A lone tryptophan stands out in the mostly helical binding site of this target, a PBS lyase HEAT domain repeat-containing protein from Methanomicrobia. The binder is a helical minibinder of 88 residues.

Target sequence: MEMNPDKNQVDEPEIPEVLPDESWPTDRLIEATRDKNMLVRSNAVSILSAREGPEVVEALIQAMKDEDYVVRSNAMVRLSERGTAVLDRVLEALNDPDEEIRAGAAWVLGELKDPRAIEPLQKAMDDENMVVRIQAKASLMAMGVIGQKK

Starting binder: ETIKEKILKKLKKKRDKAEEILDELDDTDDDDDDDVEDLLKRFGDIFGISEDTIGFYLKFYTPKQFKIFLTRKIYSIEVLIEDFEDEQ

The two are predicted to dock like this:
């Protein structure tokens, strides 16, 4: 519900003066994933997803704990689109001390649909964090491993 | 009506509405921007997402990626419903 329906641009997000683009070197794009402005962070994630290197995958993993939902979901989608190339790193992320990274990893594994994720996801259903448990179960459902009750 | 019953009713209503959007998205031409925008606005209404944020979804997500997110939202709601029902 809008608090001020007649005022222009009161709820509009801040538009940055400079957005990352494909001409930026990889290390600058990685730095941009830590920018204060979420448009900058999300744009950097999108461009980075086409770059090579373990540092790129690591930056995408770290973006899964971003405070902004759009940035987190962008990172998760981009990781899942890289396919089995990221499988081992995302399996490792299921054991990350940060629960936001574990939850994102569980999500990504469900989209990768690789059978090697089944047992790790089943273990993640016993995670101490509720969001991780929910994502692990939802991923197993998305993979067709478990069905819906009733 | 108990608080639990009220919460369950709300969750099931959100799930049903999200499933409706998913069905419409499956029937929609992926290249029809007007149809996708309408579906995204309805998604925003269900989950309390502003039109400005929906505008950013249009910049970062394709209809296929939106379908992936919508499907996963439905699964997450199903898990919550199941867990909440099993608590008692």
């Amino acid at each position: 519900m809008e608090m001020n329906p007649d005022k222009n641009q009161v709820d509009e997000p801040e538009i940055p003066e400079v957005l990352p683009d494909e001409s930026w070197p990889t290390d600058r794009l990685i730095e941009a994933t830590r920018d204060k402005n979420m448009l900058v962070r999300s744009n950097a994630v999108s461009i980075l997803s086409a770059r090579e290197g373990p540092e790129v995958v690591e930056a995408l993993i770290q973006a899964m704990k971003d405070e902004d939902y759009v940035v987190r979901s962008n990172a998760m989608v981009r990781l899942s689109e890289r396919g089995t190339a990221v499988l081992d790193r995302v399996l490792e992320a299921l054991n990350d001390p940060d629960e936001e990274i574990r939850a994102g990893a569980a999500w990504v594994l469900g989209e990768l649909k690789d059978p090697r994720a089944i047992e790790p996801l089943q273990k993640a259903m016993d995670d101490e964090n509720m969001v991780v448990r929910i994502q692990a179960k939802a991923s197993l459902m998305a993979m067709g491993v478990i069905g819906q009750k009733k | 009506e108990t608080i639990k019953e009220k919460i369950l009713k709300k969750l099931k209503k959100k799930r049903d509405k999200a499933e409706e959007i998913l069905d419409e998205l499956d029937d929609t031409d992926d290249d029809d921007d007007d149809d996708v925008e309408d579906l995204l606005k309805r998604f925003g209404d269900i989950f309390g997402i502003s039109e400005d944020t929906i505008g950013f979804y249009l910049k970062f997500y394709t209809p296929k990626q939106f379908k992936i997110f919508l499907t996963r939202k439905i699964y997450s709601i199903e898990v919550l419903i199941e867990d909440f029902e099993d608590e008692q």

All structures and effects on binding described here come from computer modelling, and none has been measured. Each design makes its swaps in the incumbent, the best binder so far, and is compared with it.

## Design 1

Q: What does Y57M, in the binder's third helix, do?

A: It is predicted to strengthen binding, and the design becomes the incumbent. The starting binder cannot be placed reliably on the target, so there are no earlier contacts to compare. M57 only grazes target V70, which does little to explain the gain.

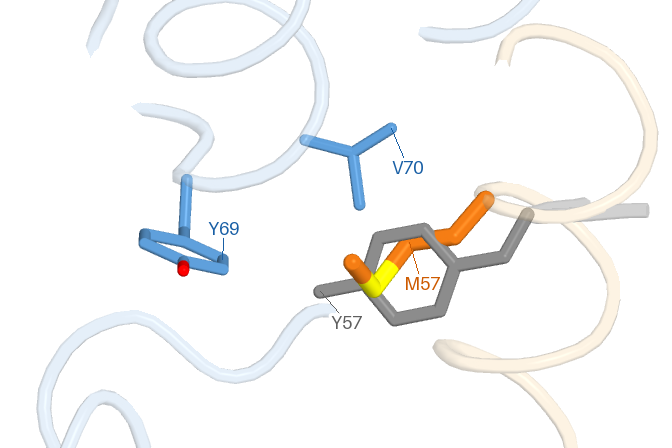
Y57M beside target Y69 and V70, with the old side chain in gray, the new one in orange and target residues in blue. In every panel, a dashed line is a polar contact in that particular model; the text follows the consensus of the predictions, so the two can differ.

## Design 2

Q: How does F60N, further along that helix, fare?

A: The calculation strongly disfavors it. F60 rests against target S42, N43, V70 and N74, and its backbone hydrogen-bonds to R78. With asparagine, the binder has no dependable placement. A small polar group probably cannot replace the ring's broad contact.

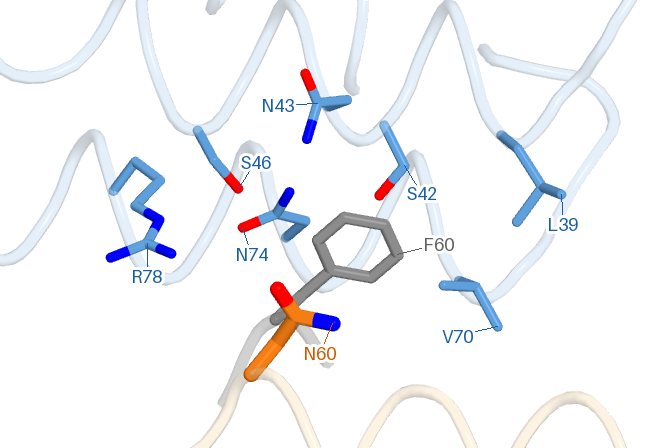
F60N with target S42, N43, V70, N74 and R78.

## Design 3

Q: What follows from L80M, in the fourth helix?

A: The swap is predicted to be neutral, and the incumbent stays. Leucine and methionine both lie against target I134, suggesting that either nonpolar chain suits this spot. Binder Y75 loses touch with target M141, at no evident net cost.

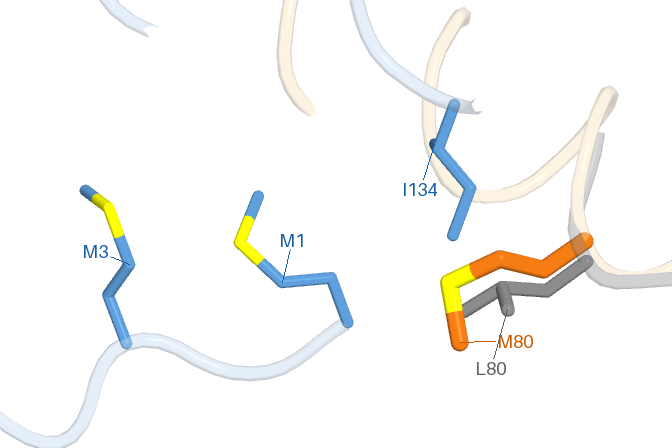
L80M near target I134.

## Design 4

Q: What happens with Q65L + Y75N, both in the fourth helix?

A: This design is expected to be a much weaker binder. In the incumbent, Q65 contacts target V77 and E81, hydrogen-bonding to the latter, while Y75 covers target A138, M141 and A142. After the swaps, the binding arrangement is uncertain. Leucine cannot make that hydrogen bond and asparagine offers little nonpolar surface, so either could be responsible.

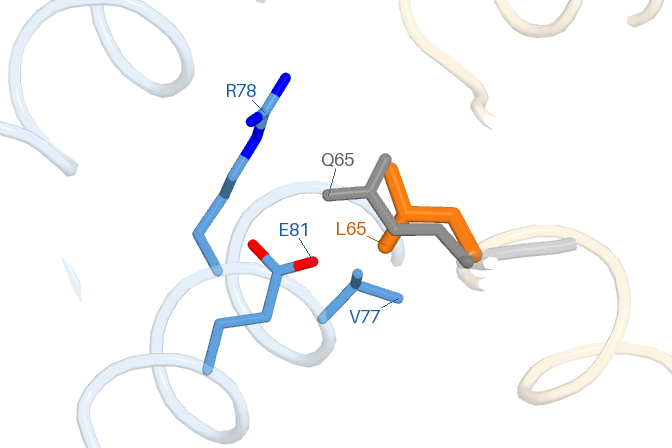
Q65L laid onto the earlier design's pose, with target V77, R78 and E81.

## Design 5

Q: And F47Q + R72L, in the second and fourth helices?

A: The pair is predicted to be highly deleterious. F47 has no consistent contact with the target. R72, however, lies along target W107, E111 and S139, forms a salt bridge with E111, and hydrogen-bonds to Q135, S139 and the W107 backbone. The variant cannot be positioned reliably. Losing that network is a likely cause, though F47Q might also disturb the binder's fold.

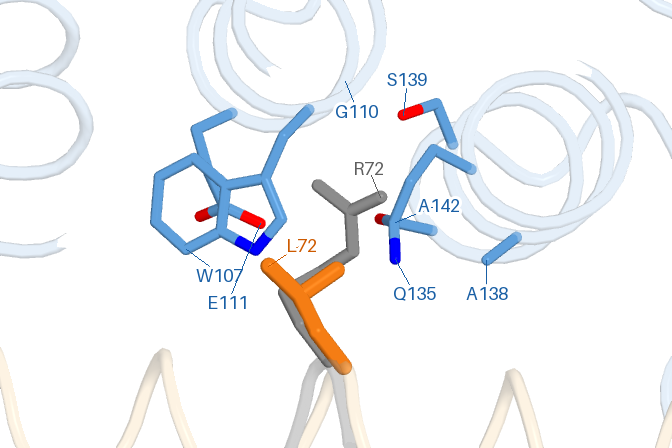
R72L laid onto the earlier design's pose, with target W107, E111, Q135 and S139.

## Design 6

Q: What is the effect of F60Q, in the third helix?

A: It is predicted to weaken binding. Glutamine trades the ring's packing for hydrogen bonds to target S42, S46 and N74, keeping the backbone bond to R78. The binder shifts, bringing M57 against target V70 and taking Y75 off target M141. The new bonds apparently do not repay the lost packing, perhaps because polar groups must shed water to form them.

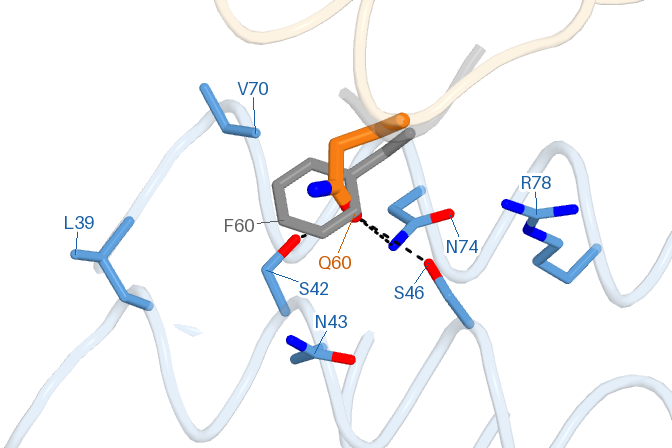
F60Q with target S42, S46, N74 and R78.

## Design 7

Q: How does F60L + Y75W, spanning the third and fourth helices, compare?

A: It is strongly disfavored by the calculation. F60 sits on the patch around target N43 and V70, and Y75 on that around target M141, but the variant finds no convincing fit. Both replacements are hydrophobic, so size and shape probably matter at one or both positions.

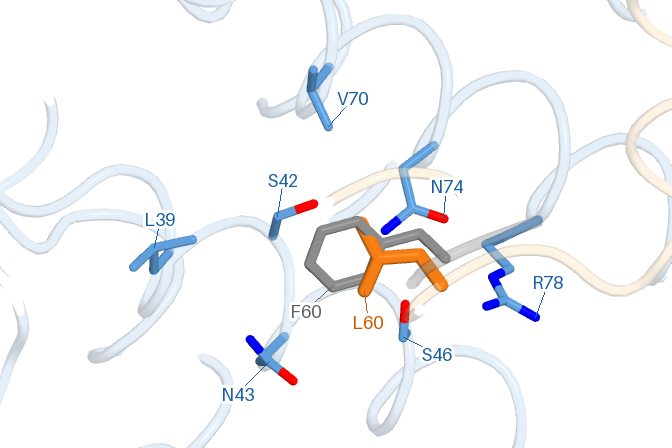
F60L with target S42, N43, V70 and N74.

## Design 8

Q: What comes of Q65R + R72E, in the fourth helix?

A: These swaps are predicted to weaken binding greatly. Q65's hydrogen bond to target E81 and R72's network give way to an uncertain arrangement. Arginine at 65 could in principle pair with E81, but glutamate at 72 would face the like charge of target E111. Repulsion is plausible, though the two effects cannot be separated.

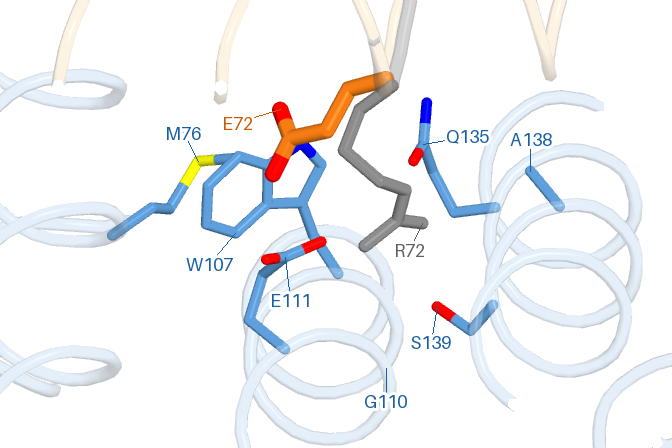
R72E laid onto the earlier design's pose, with target W107, E111, Q135 and S139.

## Design 9

Q: What does F56N do in the third helix?

A: It is predicted to be beneficial and joins Y57M in the incumbent. F56 contacts target P13, M38, L39 and V70, whereas N56 keeps only M38 and V70. Binder F60, F69 and V79 gain contacts with target L39, V77 and M141, respectively. Meanwhile F60 lets go of target N74 and R78, and Q65 loses its packing against target E81. The gain may come from this resettling, since the contacts at 56 alone do not explain it.

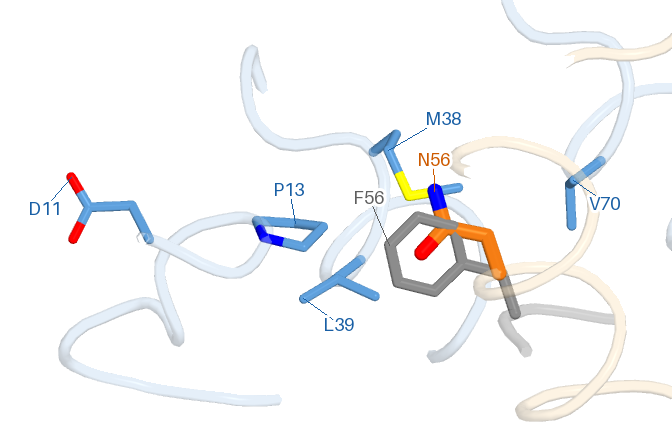
F56N with target P13, M38, L39 and V70.

## Design 10

Q: What about N56R at the same position?

A: Predicted binding is essentially unchanged, so N56 stays. Arginine keeps the contact with target V70 and gives up M38 for a salt bridge with target D68. Binder M57 gains target V70, and F60 regains N74 and R78 but loses L39. Binder F69 leaves target S73 and V77. These exchanges seem to cancel, so an extra salt bridge need not be a net gain.

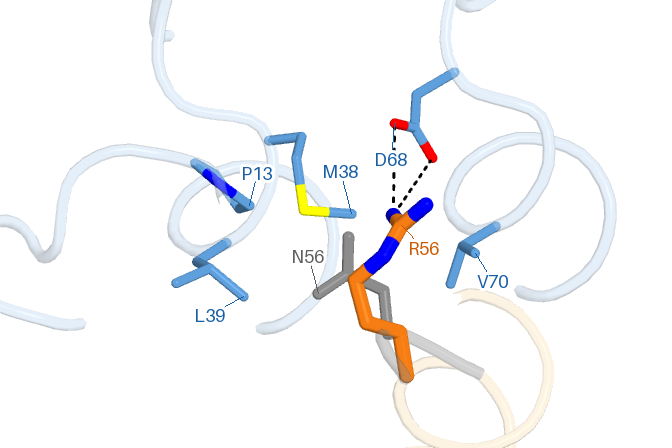
N56R with target M38, D68 and V70.

## Design 11

Q: How does R72S, in the fourth helix, turn out?

A: A much weaker binder is expected. Serine still touches target W107, but arginine's salt bridge and hydrogen bonds are gone. Binder F69 also moves from target V77 and W107 to target Y69, and binder Y75 loses target Q148. This single swap shows the importance of R72, whose partners serine is presumably too short to reach.

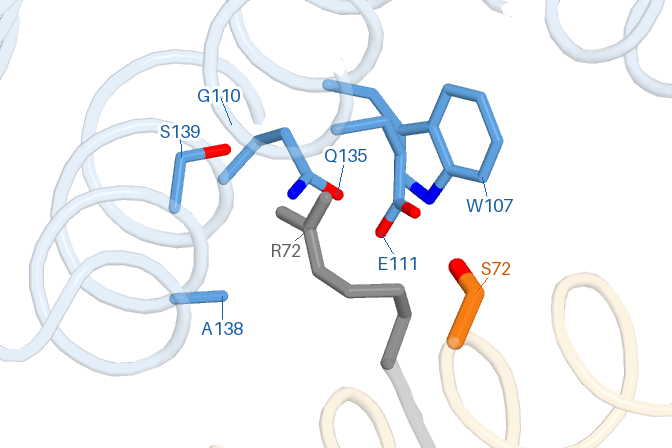
R72S with target W107, E111, Q135 and S139.

## Design 12

Q: And R72M?

A: It is predicted to be deleterious, though less severely than R72S. Methionine retains arginine's packing along target W107, E111 and S139, but none of its polar bonds. Nearby contacts rearrange, with binder Y61 leaving target S73 and N74. Together, the two swaps suggest that both arginine's long stem and its charged tip contribute.

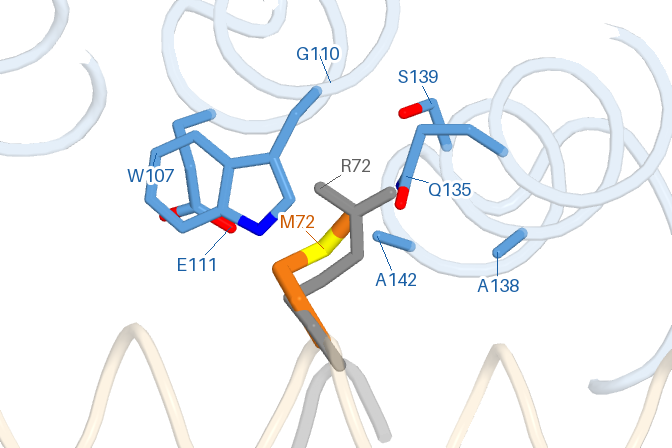
R72M with target W107, E111, Q135 and S139.

## Design 13

Q: What results from Y61F + F69L, in the loop before the fourth helix and in the helix itself?

A: The pair is predicted to strengthen binding greatly, and both swaps enter the incumbent. F61 still lies against target S73 and N74, without tyrosine's hydrogen bonds to them. L69 keeps target V77 but gives up F69's contacts with S73 and W107. Binder E82 also loses a hydrogen bond to the backbone of target K149. These losses do not explain the gain. Smaller side chains may let the surfaces settle together, but neither swap can be credited alone.

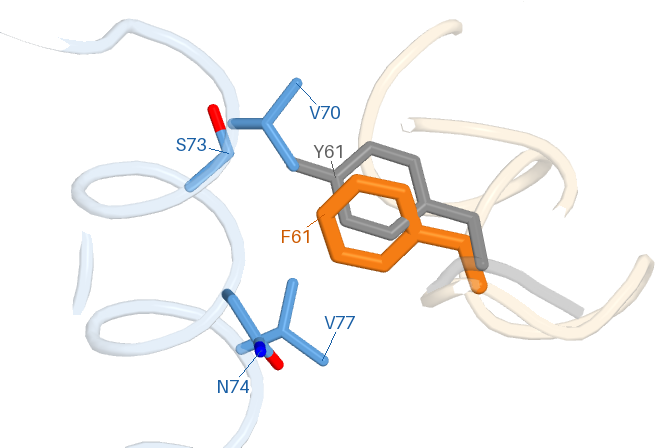
Y61F with target V70, S73, N74 and V77.

## Design 14

Q: How does F60N + E85A, in the third and fourth helices, fare?

A: The calculation disfavors it. F60 spans target L39, S42, N43 and V70, while N60 keeps V70 and hydrogen-bonds to S42 and N74. E85 only brushes target K150, and alanine makes no lasting contact. Given the earlier single swaps at 60, losing the ring is the likelier cause.

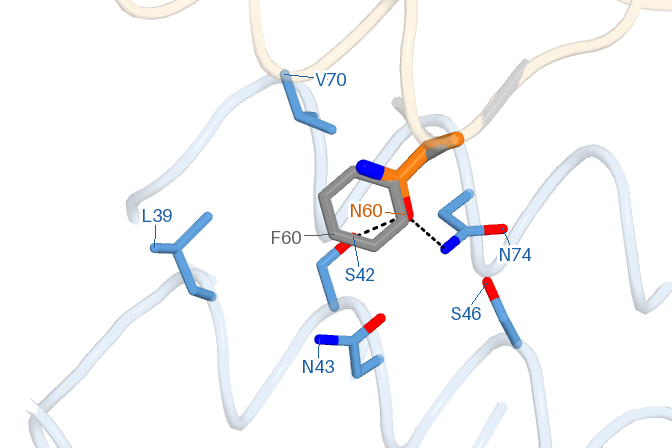
F60N with target L39, S42, N43, V70 and N74.

## Design 15

Q: What does N56E + L69S, across the same two helices, do?

A: It is predicted to weaken binding sharply. N56 rests on target M38 and V70, whereas E56 only skims L39 and V70. Serine at 69 loses leucine's hold on target V77. Binder D52 also ends up near target E12, another negative charge. Lost packing and repulsion may both contribute, and the blame cannot be assigned to one swap.

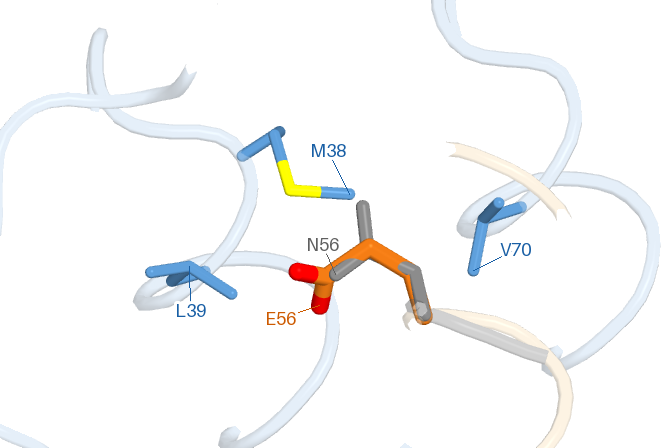
N56E with target M38, L39 and V70.

## Design 16

Q: What is the effect of T53Y, in the third helix?

A: The design is expected to be a weaker binder, so T53 stays. Threonine lightly touches target Y69 and V70, while tyrosine presses against D68 and V70. The fuller contact does not account for the loss, although covering the charged D68 with a ring could be costly.

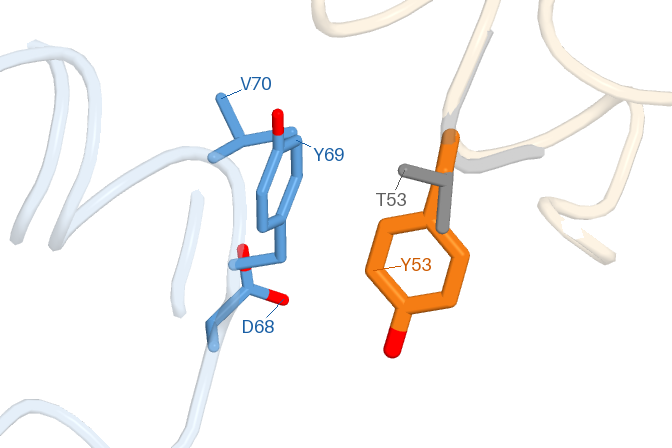
T53Y with target D68, Y69 and V70.

## What the target wants

The best binder is design 13, carrying F56N + Y57M + Y61F + F69L. It is predicted to bind far more strongly than the start, with a confidently modelled interface.

Final binder: ETIKEKILKKLKKKRDKAEEILDELDDTDDDDDDDVEDLLKRFGDIFGISEDTIGNMLKFFTPKQFKILLTRKIYSIEVLIEDFEDEQ

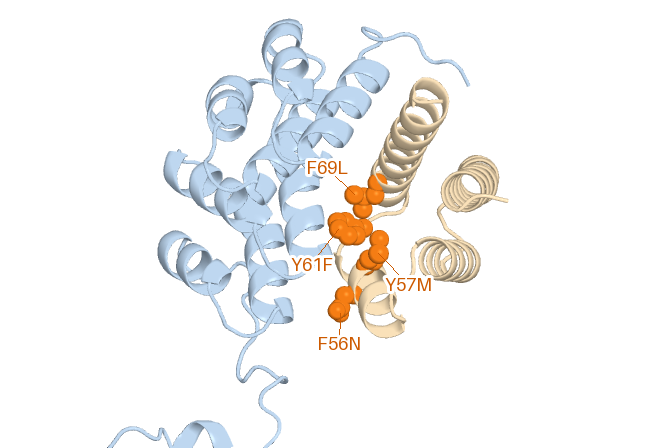
The whole final complex, with the target in pale blue, the binder in pale orange and the side chains that differ from the start as orange spheres.

The predictions most clearly favor arginine at binder position 72, lying along target W107 and pairing with E111, and phenylalanine at 60, covering target L39, S42, N43 and V70. Around them, they favor asparagine or arginine over phenylalanine at 56, methionine over tyrosine at 57, and the combination of F61 on target S73 and N74 with L69 on target V77. Leucine and methionine serve about equally at 80, against target I134.

Binder Q65, hydrogen-bonded to target E81, and Y75, over target A138, M141 and A142, seem worth keeping, though neither was changed alone. Untested parts of the modelled interface include binder I68 against target W107 and E111, S76 bonded to target Q135, and V79 on the patch around target A138. Binder E82, D83 and D86 form salt bridges with target K137 or K149.

The calculation disfavors a polar amide at 60, a short or uncharged replacement at 72, tyrosine at 53, and glutamate at 56 combined with serine at 69. Across this surface, fit appears to matter more than added bulk or extra hydrogen bonds.